Side-chain replacements in a minibinder against a DUF2750 protein

The target was a DUF2750 domain-containing protein from Gammaproteobacteria.

Target sequence: MSTSETNLSAFSQAVIAAGELWVLSADDEFVVVDSIEFEATDVMPLFSKQANAQALCIEDWASYQPVAVKLEEFFEEWLPSLDEDKVLVAIDLDENLVGEEIEAFTLAKQLAADDA

Starting binder sequence: LRRQIERIARDHRRAVARVLEALGGAQSEAERRERLRELLAVFRRSFKRAFRAFADEPLDVFRYAYYRLFDYHVAVMAALGDPVERPDFRRSN

Predicted structure:
Amino acid sequence: MSTSETNLSAFSQAVIAAGELWVLSADDEFVVVDSIEFEATDVMPLFSKQANAQALCIEDWASYQPVAVKLEEFFEEWLPSLDEDKVLVAIDLDENLVGEEIEAFTLAKQLAADDA
Amino acid sequence: LRRQIERIARDHRRAVARVLEALGGAQSEAERRERLRELLAVFRRSFKRAFRAFADEPLDVFRYAYYRLFDYHVAVMAALGDPVERPDFRRSN
């Protein structure tokens, strides 16, 4: 795994400052895609800002919208579900669909470290 | 590590007891609902903050500590009538 600490740290600090992260949703269904790096692996795009998530709501994803997930909600509901379903997270996926894919608990651990 | 997790769980349980006592003093349904909202907010903040103690541990230790406290937290939320829900992950492709 290449170093992701700089991107992860920036993502974590932005999420902590806002108290929330963003996912892409339509009708209470959430975007999950195939991993580029790992076979047979699902990945959920996560965003530190609404604008980052909104930028991807074009073309094939035009029907989705950003939905905020409060940090408390992430730790209580999302984290265990992502872990149990073996879904990775892609942090701040850009418009070229490039982003680091990490385990949900890797993100959770960084969030716990950064939350004063 | 196990003792630290047990202490955190015990402190969380004591916070539950204090708020349940306050709920018993409520004079109206509106007051009871407001006190319950406060309780849920306290529990969610307490749950999130508990993991800071393990943030510098290896990932597998962090994950273990999480699930030890999570199991307790889920049981408490269910007893309070607000069970933890599971998001529905659907593929978009």

Every structure and outcome described here came from a model's prediction, not from an experiment.

1. The first mutant changed binder phenylalanine 51 to leucine in helix 2 and phenylalanine 70 to tyrosine in helix 3. The old rings lay against target Phe75 and Pro80, respectively. The variant was a keeper, predicted to bind better than the start, and became the parent for further replacements. Both new residues kept the same partners, so the contacts did not explain the gain, and neither could be credited alone.

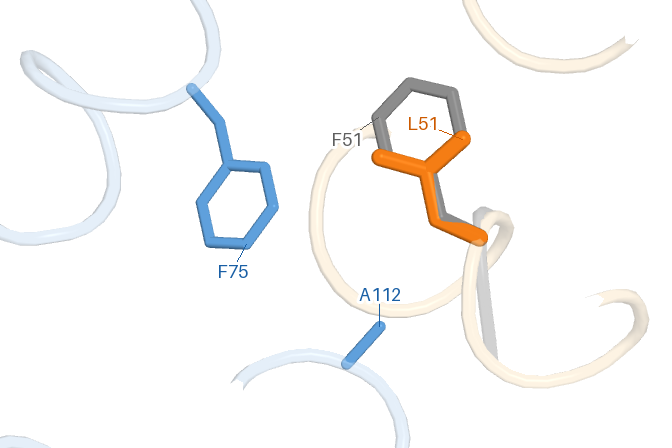
Phenylalanine 51 to leucine near target Phe75 and Ala112, with the old side chain gray, the new one orange and target residues blue. Only one of the repeated predictions is pictured each time, with dashes for its possible hydrogen bonds; only those that persist from model to model count as bonds in the text.

2. Binder arginine 91, in the strand, was changed to asparagine. The arginine had touched target Val32 and Val33 and formed salt bridges with Asp34 and Asp42. With asparagine in place, the target was predicted to be engaged as well as by the parent, which was retained. Asn91 touched Val32 and hydrogen-bonded to Asp42, perhaps offsetting the lost charge pairs.

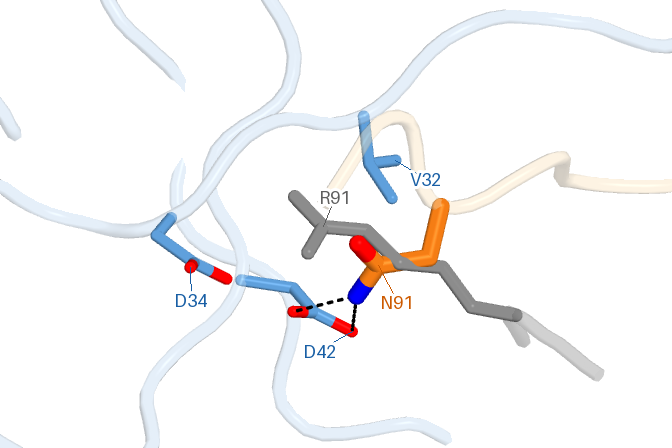
Arginine 91 to asparagine near target Val32, Asp34 and Asp42, with the old binder overlaid on the new pose.

3. The same binder residue, with its two salt bridges, went from arginine 91 to isoleucine. This variant was predicted to bind about as well, and the parent stood. Ile91 touched only target Val32, suggesting that the bridges were dispensable.

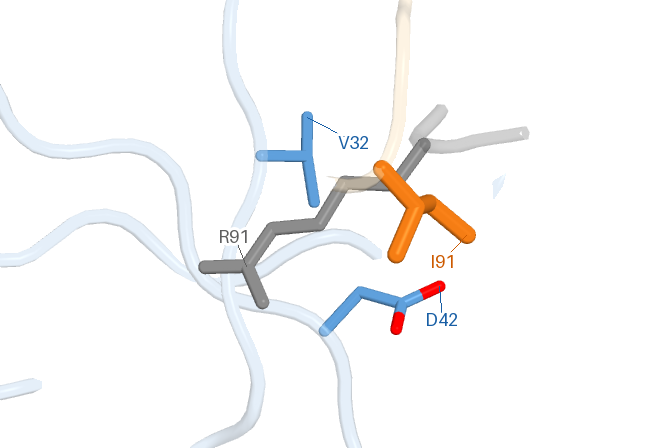
Arginine 91 to isoleucine near target Val32 and Asp42, with the old binder overlaid on the new pose.

4. This mutant combined binder lysine 48 to asparagine in helix 2 with tyrosine 67 to methionine in helix 3. The lysine had touched target Leu71 and Phe75 and paired with Glu72 and Asp115; the tyrosine had met target Phe105 and hydrogen-bonded to Asp83. Compared with the parent, the variant bound more weakly in the model and was dropped. Asn48 only grazed Phe75, as Met67 did Asp83. Losing polar partners for these acidic residues probably hurt, though the two effects could not be separated.

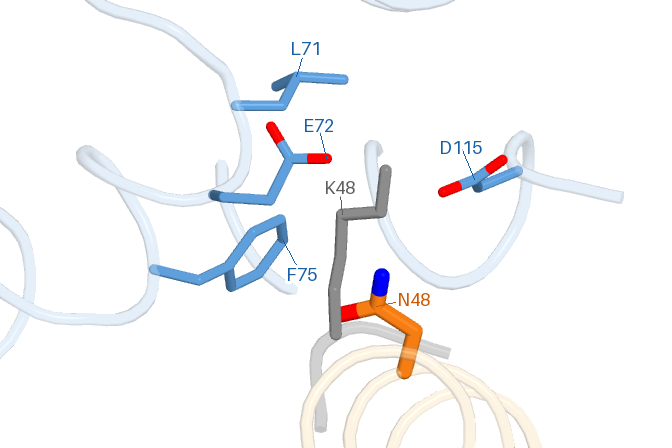
Lysine 48 to asparagine near target Leu71, Glu72, Phe75 and Asp115.

5. Binder phenylalanine 62, in helix 3, was changed to valine. The ring had contacted target Phe105, Ala108, Lys109 and Ala112. Against the target, the variant was predicted to perform better, and it became the parent. Val62 touched only Lys109, while binder Leu40 reached target Glu72 and Glu76, and binder Arg44 moved its salt bridge from target Glu76 to Asp115. Removing bulk may have let the helices settle more favorably.

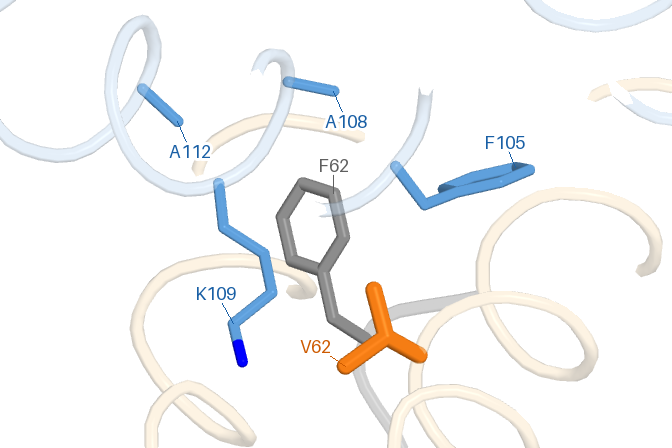
Phenylalanine 62 to valine near target Phe105, Ala108, Lys109 and Ala112.

6. Binder leucine 59, in helix 3, was changed to threonine. The leucine had rested against target Glu103, Phe105 and Lys109. The variant was one to drop, with worse predicted binding. Thr59 retained only Phe105, suggesting that a short polar side chain covered this patch poorly.

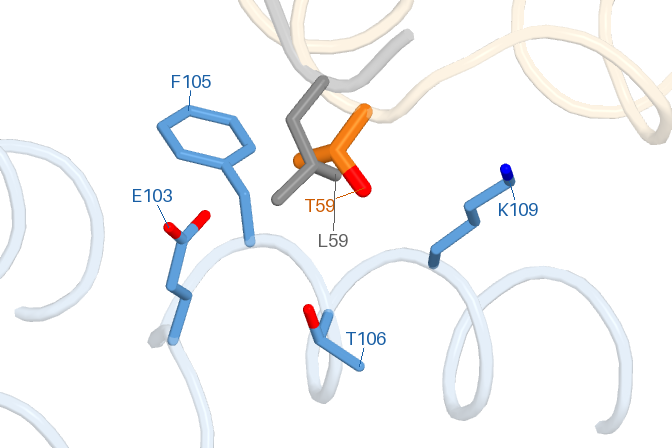
Leucine 59 to threonine near target Glu103, Phe105, Thr106 and Lys109.

7. Next came binder lysine 48 to isoleucine with phenylalanine 89 to tyrosine in the strand. The lysine had touched target Ala112 and paired with Asp115; the ring had occupied a largely hydrophobic target pocket including Val32, Met44, Trp78 and Leu82. With both in place, modelled binding matched that of the parent, which was kept. Ile48 met target Phe75 and Ala112 without a salt bridge, while Tyr89 lost Trp78 but hydrogen-bonded to target Ser81 and the Leu82 backbone. Gains and losses may have cancelled.

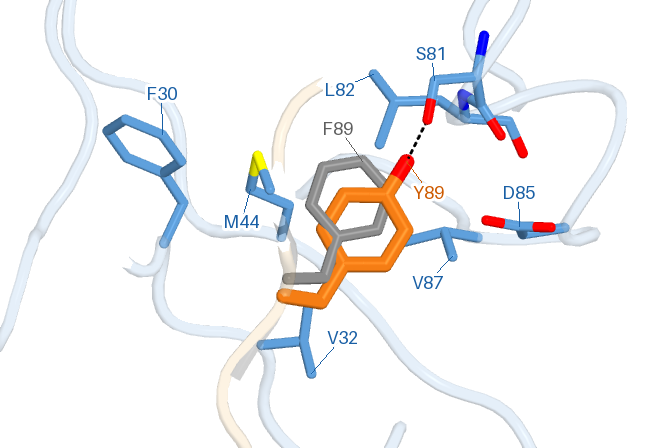
Phenylalanine 89 to tyrosine near target Val32, Met44, Ser81 and Leu82.

8. Two binder loop residues changed, proline 87 to arginine and asparagine 93 to arginine. The proline had contacted target Phe30, Glu77, Trp78 and Ser81, and the asparagine had hydrogen-bonded to target Asp34. The variant was predicted to bind about as well and was not adopted. Arg87 formed salt bridges with target Glu73 and Glu77, but Arg93 found no lasting partner. A lost backbone hydrogen bond between binder Asp88 and target Phe30 may have helped offset the new bridges.

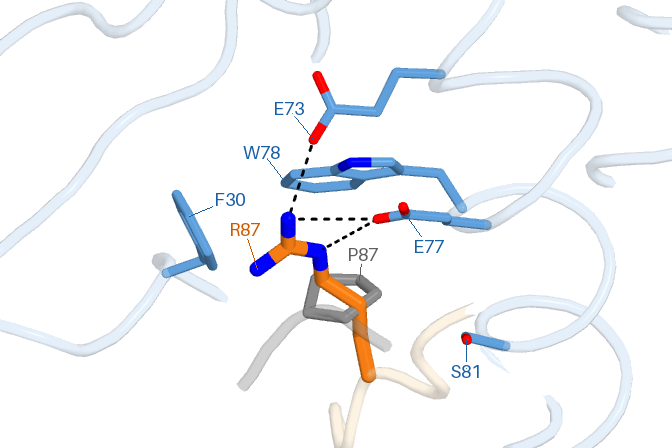
Proline 87 to arginine near target Phe30, Glu73, Glu77 and Trp78.

9. This mutant paired binder tyrosine 70 to isoleucine with arginine 91 to leucine. The tyrosine had touched target Pro80, and the arginine had bridged target Asp34 and Asp42. Side by side, variant and parent were predicted to bind about the same, so the parent stayed. Ile70 met target Glu76 and Leu91 met target Val32, again suggesting that position 91 needed no charge.

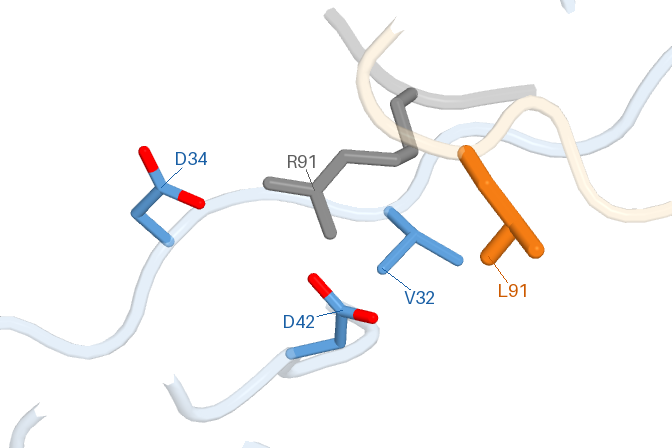
Arginine 91 to leucine near target Val32, Asp34 and Asp42.

10. Binder lysine 48 to isoleucine returned, now with leucine 59 to histidine. The lysine had contacted target Ala112 and Asp115, and the leucine target Glu103, Phe105 and Lys109. Against the target, the variant performed worse in the prediction and was discarded. Ile48 again lacked the salt bridge, and His59 hydrogen-bonded to target Glu103 and Thr106 but left Phe105. Since mutant 7 had tolerated Ile48, histidine was the likelier cause, though it was not tested alone.

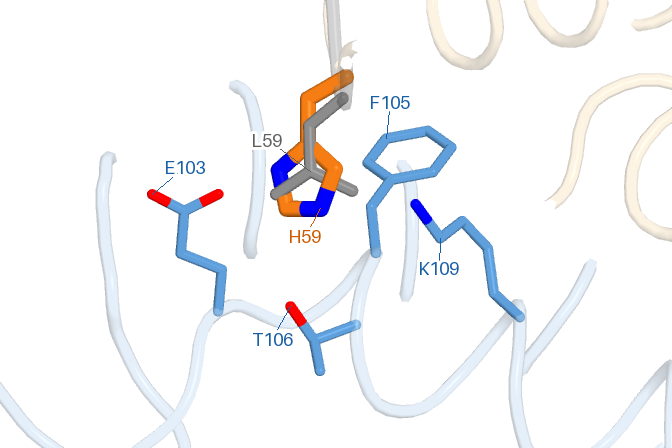
Leucine 59 to histidine near target Glu103, Phe105, Thr106 and Lys109.

11. The binder replacements here were leucine 59 to phenylalanine and phenylalanine 89 to tryptophan. The old residues had occupied the target's Phe105 patch and Met44 pocket, respectively. The variant was a clear drop, predicted to bind far worse. Phe59 touched only target Glu103, while Trp89 stayed in the pocket, traded target Val87 for Phe30 and hydrogen-bonded to Asp85. Either larger ring may have fitted poorly, although the lost packing was clearer at position 59.

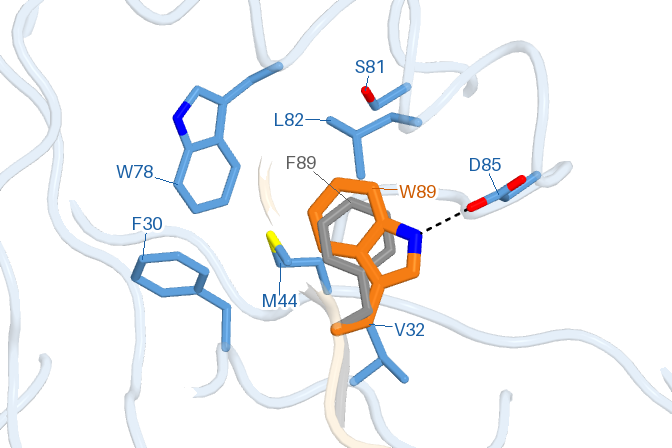
Phenylalanine 89 to tryptophan near target Phe30, Met44, Trp78 and Asp85.

12. Binder valine 84, a loop residue touching target Glu76, was changed to leucine. With leucine in place, the target was predicted to be engaged worse than by the parent, which remained. Leu84 still met Glu76, but binder Tyr67 and Arg86 both lost target Pro80. The longer side chain may have displaced nearby packing.

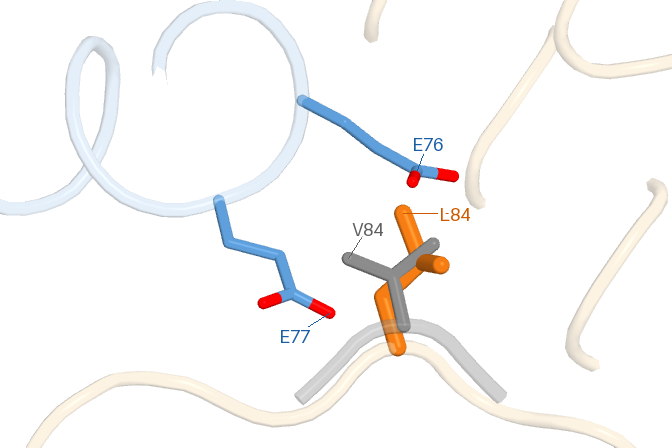
Valine 84 to leucine near target Glu76 and Glu77.

13. This mutant joined binder lysine 48 to tryptophan with histidine 73 to lysine in helix 3. Lys48 had paired with target Asp115, and His73 had hydrogen-bonded to target Glu76. The variant was predicted to bind worse and was set aside. Trp48 reached target Leu71 and Phe75 and hydrogen-bonded to Asp115, and Lys73 formed a salt bridge with Glu76. However, binder Leu40 left target Glu72 and Glu76, and binder Arg44 lost its bridge to Asp115, so the pair may have unsettled helix 2.

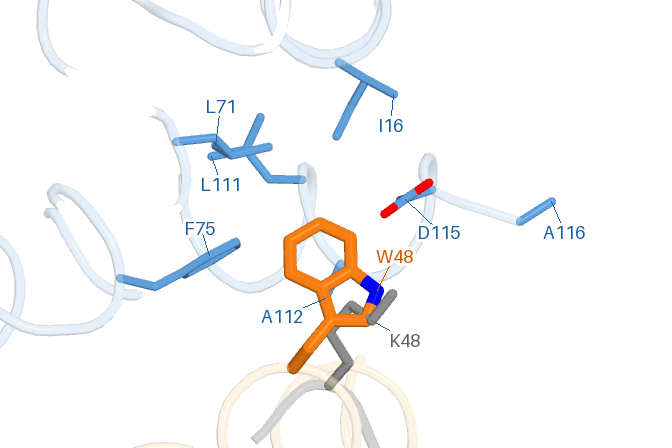
Lysine 48 to tryptophan near target Leu71, Phe75, Ala112 and Asp115.

14. Binder phenylalanine 47, in helix 2, was changed to valine. The ring had lain against target Phe75 and Leu79. Compared with the parent, the variant was predicted to bind far more tightly, and it became the new parent. Val47 kept only Phe75, but binder Phe43, Arg44 and Arg52 gained packing against target Glu76, Glu72 and Ala112, respectively. The smaller residue probably allowed a better fit along the helix.

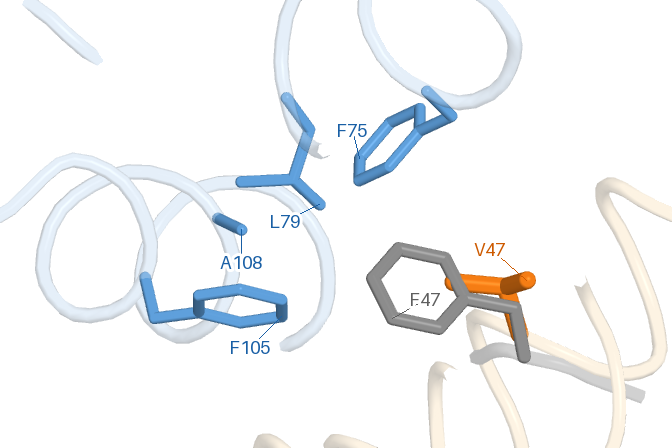
Phenylalanine 47 to valine near target Phe75, Leu79, Phe105 and Ala108.

15. Binder arginine 90, in the strand, was changed to leucine. The arginine had touched target Ala26 and Glu29, paired with Asp27, and made backbone hydrogen bonds to Phe30 and Val32. Against the target, the variant's predicted performance was on par with the parent, which was kept. Leu90 touched target Glu29 and Val31 and preserved both backbone bonds, which likely mattered more than the charge.

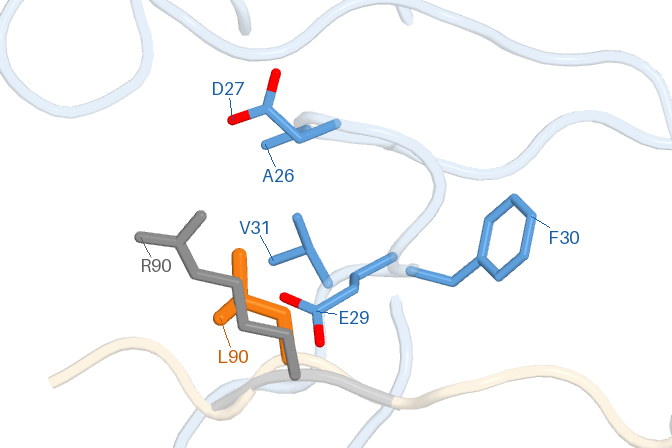
Arginine 90 to leucine near target Asp27, Glu29, Phe30 and Val31.

16. Binder arginine 86, in a loop, was changed to phenylalanine. The arginine had hydrogen-bonded to target Ser81 and bridged Glu84 and Asp85. The prediction was no gain and no loss, leaving the parent in place. Phe86 leaned on target Glu77 instead, suggesting that the polar contacts were replaceable.

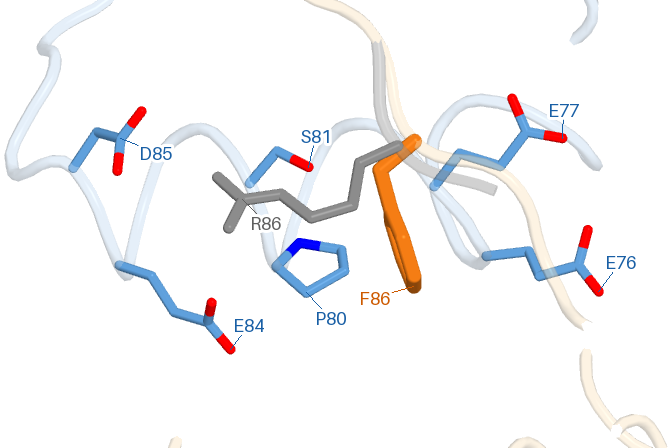
Arginine 86 to phenylalanine near target Glu77, Ser81, Glu84 and Asp85.

17. Binder glutamate 57, a loop residue that only brushed target Lys109, was changed to aspartate. With aspartate in place, the target was engaged about equally well in the model, and the parent stood. Asp57 was just as peripheral, which probably explained the indifference.

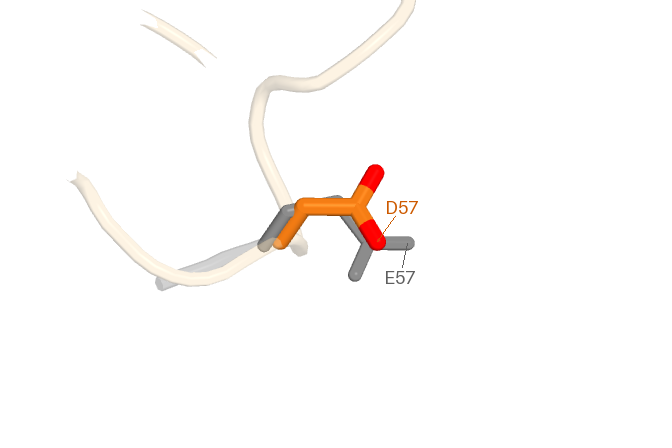
Glutamate 57 to aspartate, with no target residue near enough to draw.

18. Binder arginine 52, in helix 2, was changed to lysine. The arginine had touched target Ala112 and hydrogen-bonded to the backbones of Ala112 and Asp115. The variant was predicted to bind about as well and was not carried forward. Lys52 kept the positive charge, the Ala112 packing and the Asp115 bond, which apparently sufficed.

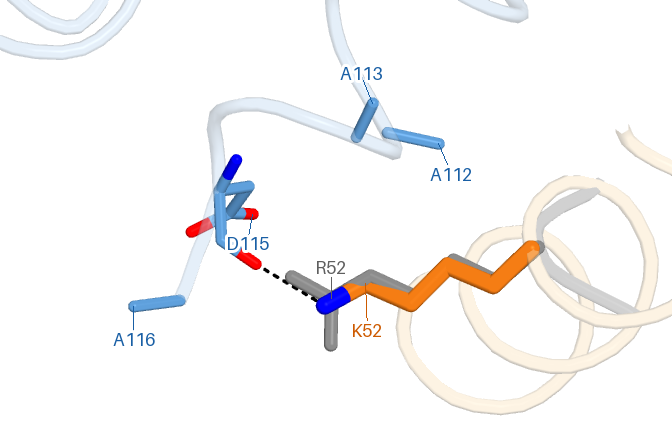
Arginine 52 to lysine near target Ala112, Ala113, Asp115 and Ala116.

The best design overall was mutant 14, carrying Val47, Leu51, Val62 and Tyr70. It was predicted to bind far better than the start, with a confidently modelled interface.

Final binder sequence: LRRQIERIARDHRRAVARVLEALGGAQSEAERRERLRELLAVFRRSVKRALRAFADEPLDVVRYAYYRLYDYHVAVMAALGDPVERPDFRRSN

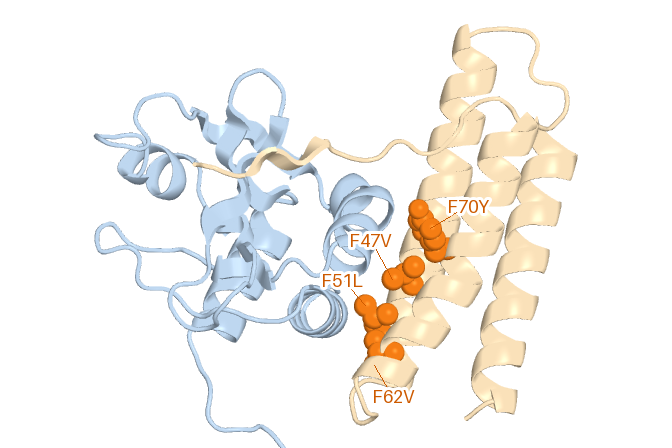
The final complex, with the target pale blue, the binder pale orange and side chains that differ from the start as orange spheres.

The predictions favored two binder helices lying across target Phe75, Pro80, Phe105 and Ala112, with a strand paired to the backbone of target Phe30 and Val32. At binder positions 47 and 62, valine was preferred to phenylalanine despite touching less of the target, while Leu51 and Tyr70 were supported as a pair. Binder position 59 did best with leucine against target Phe105 and Lys109, and position 84 with valine. Phenylalanine at binder position 89 suited the hydrophobic pocket, with tyrosine tolerated in one double mutant.

The predictions also favored keeping binder Lys48, Tyr67 and His73 beside the target's acidic residues, though that evidence came from paired replacements. Binder arginines 86, 90 and 91 could each give up their salt bridges without evident cost. The things to avoid were extra bulk at binder positions 47, 62 and 84, a short polar residue at 59, and larger rings at 59 and 89 together.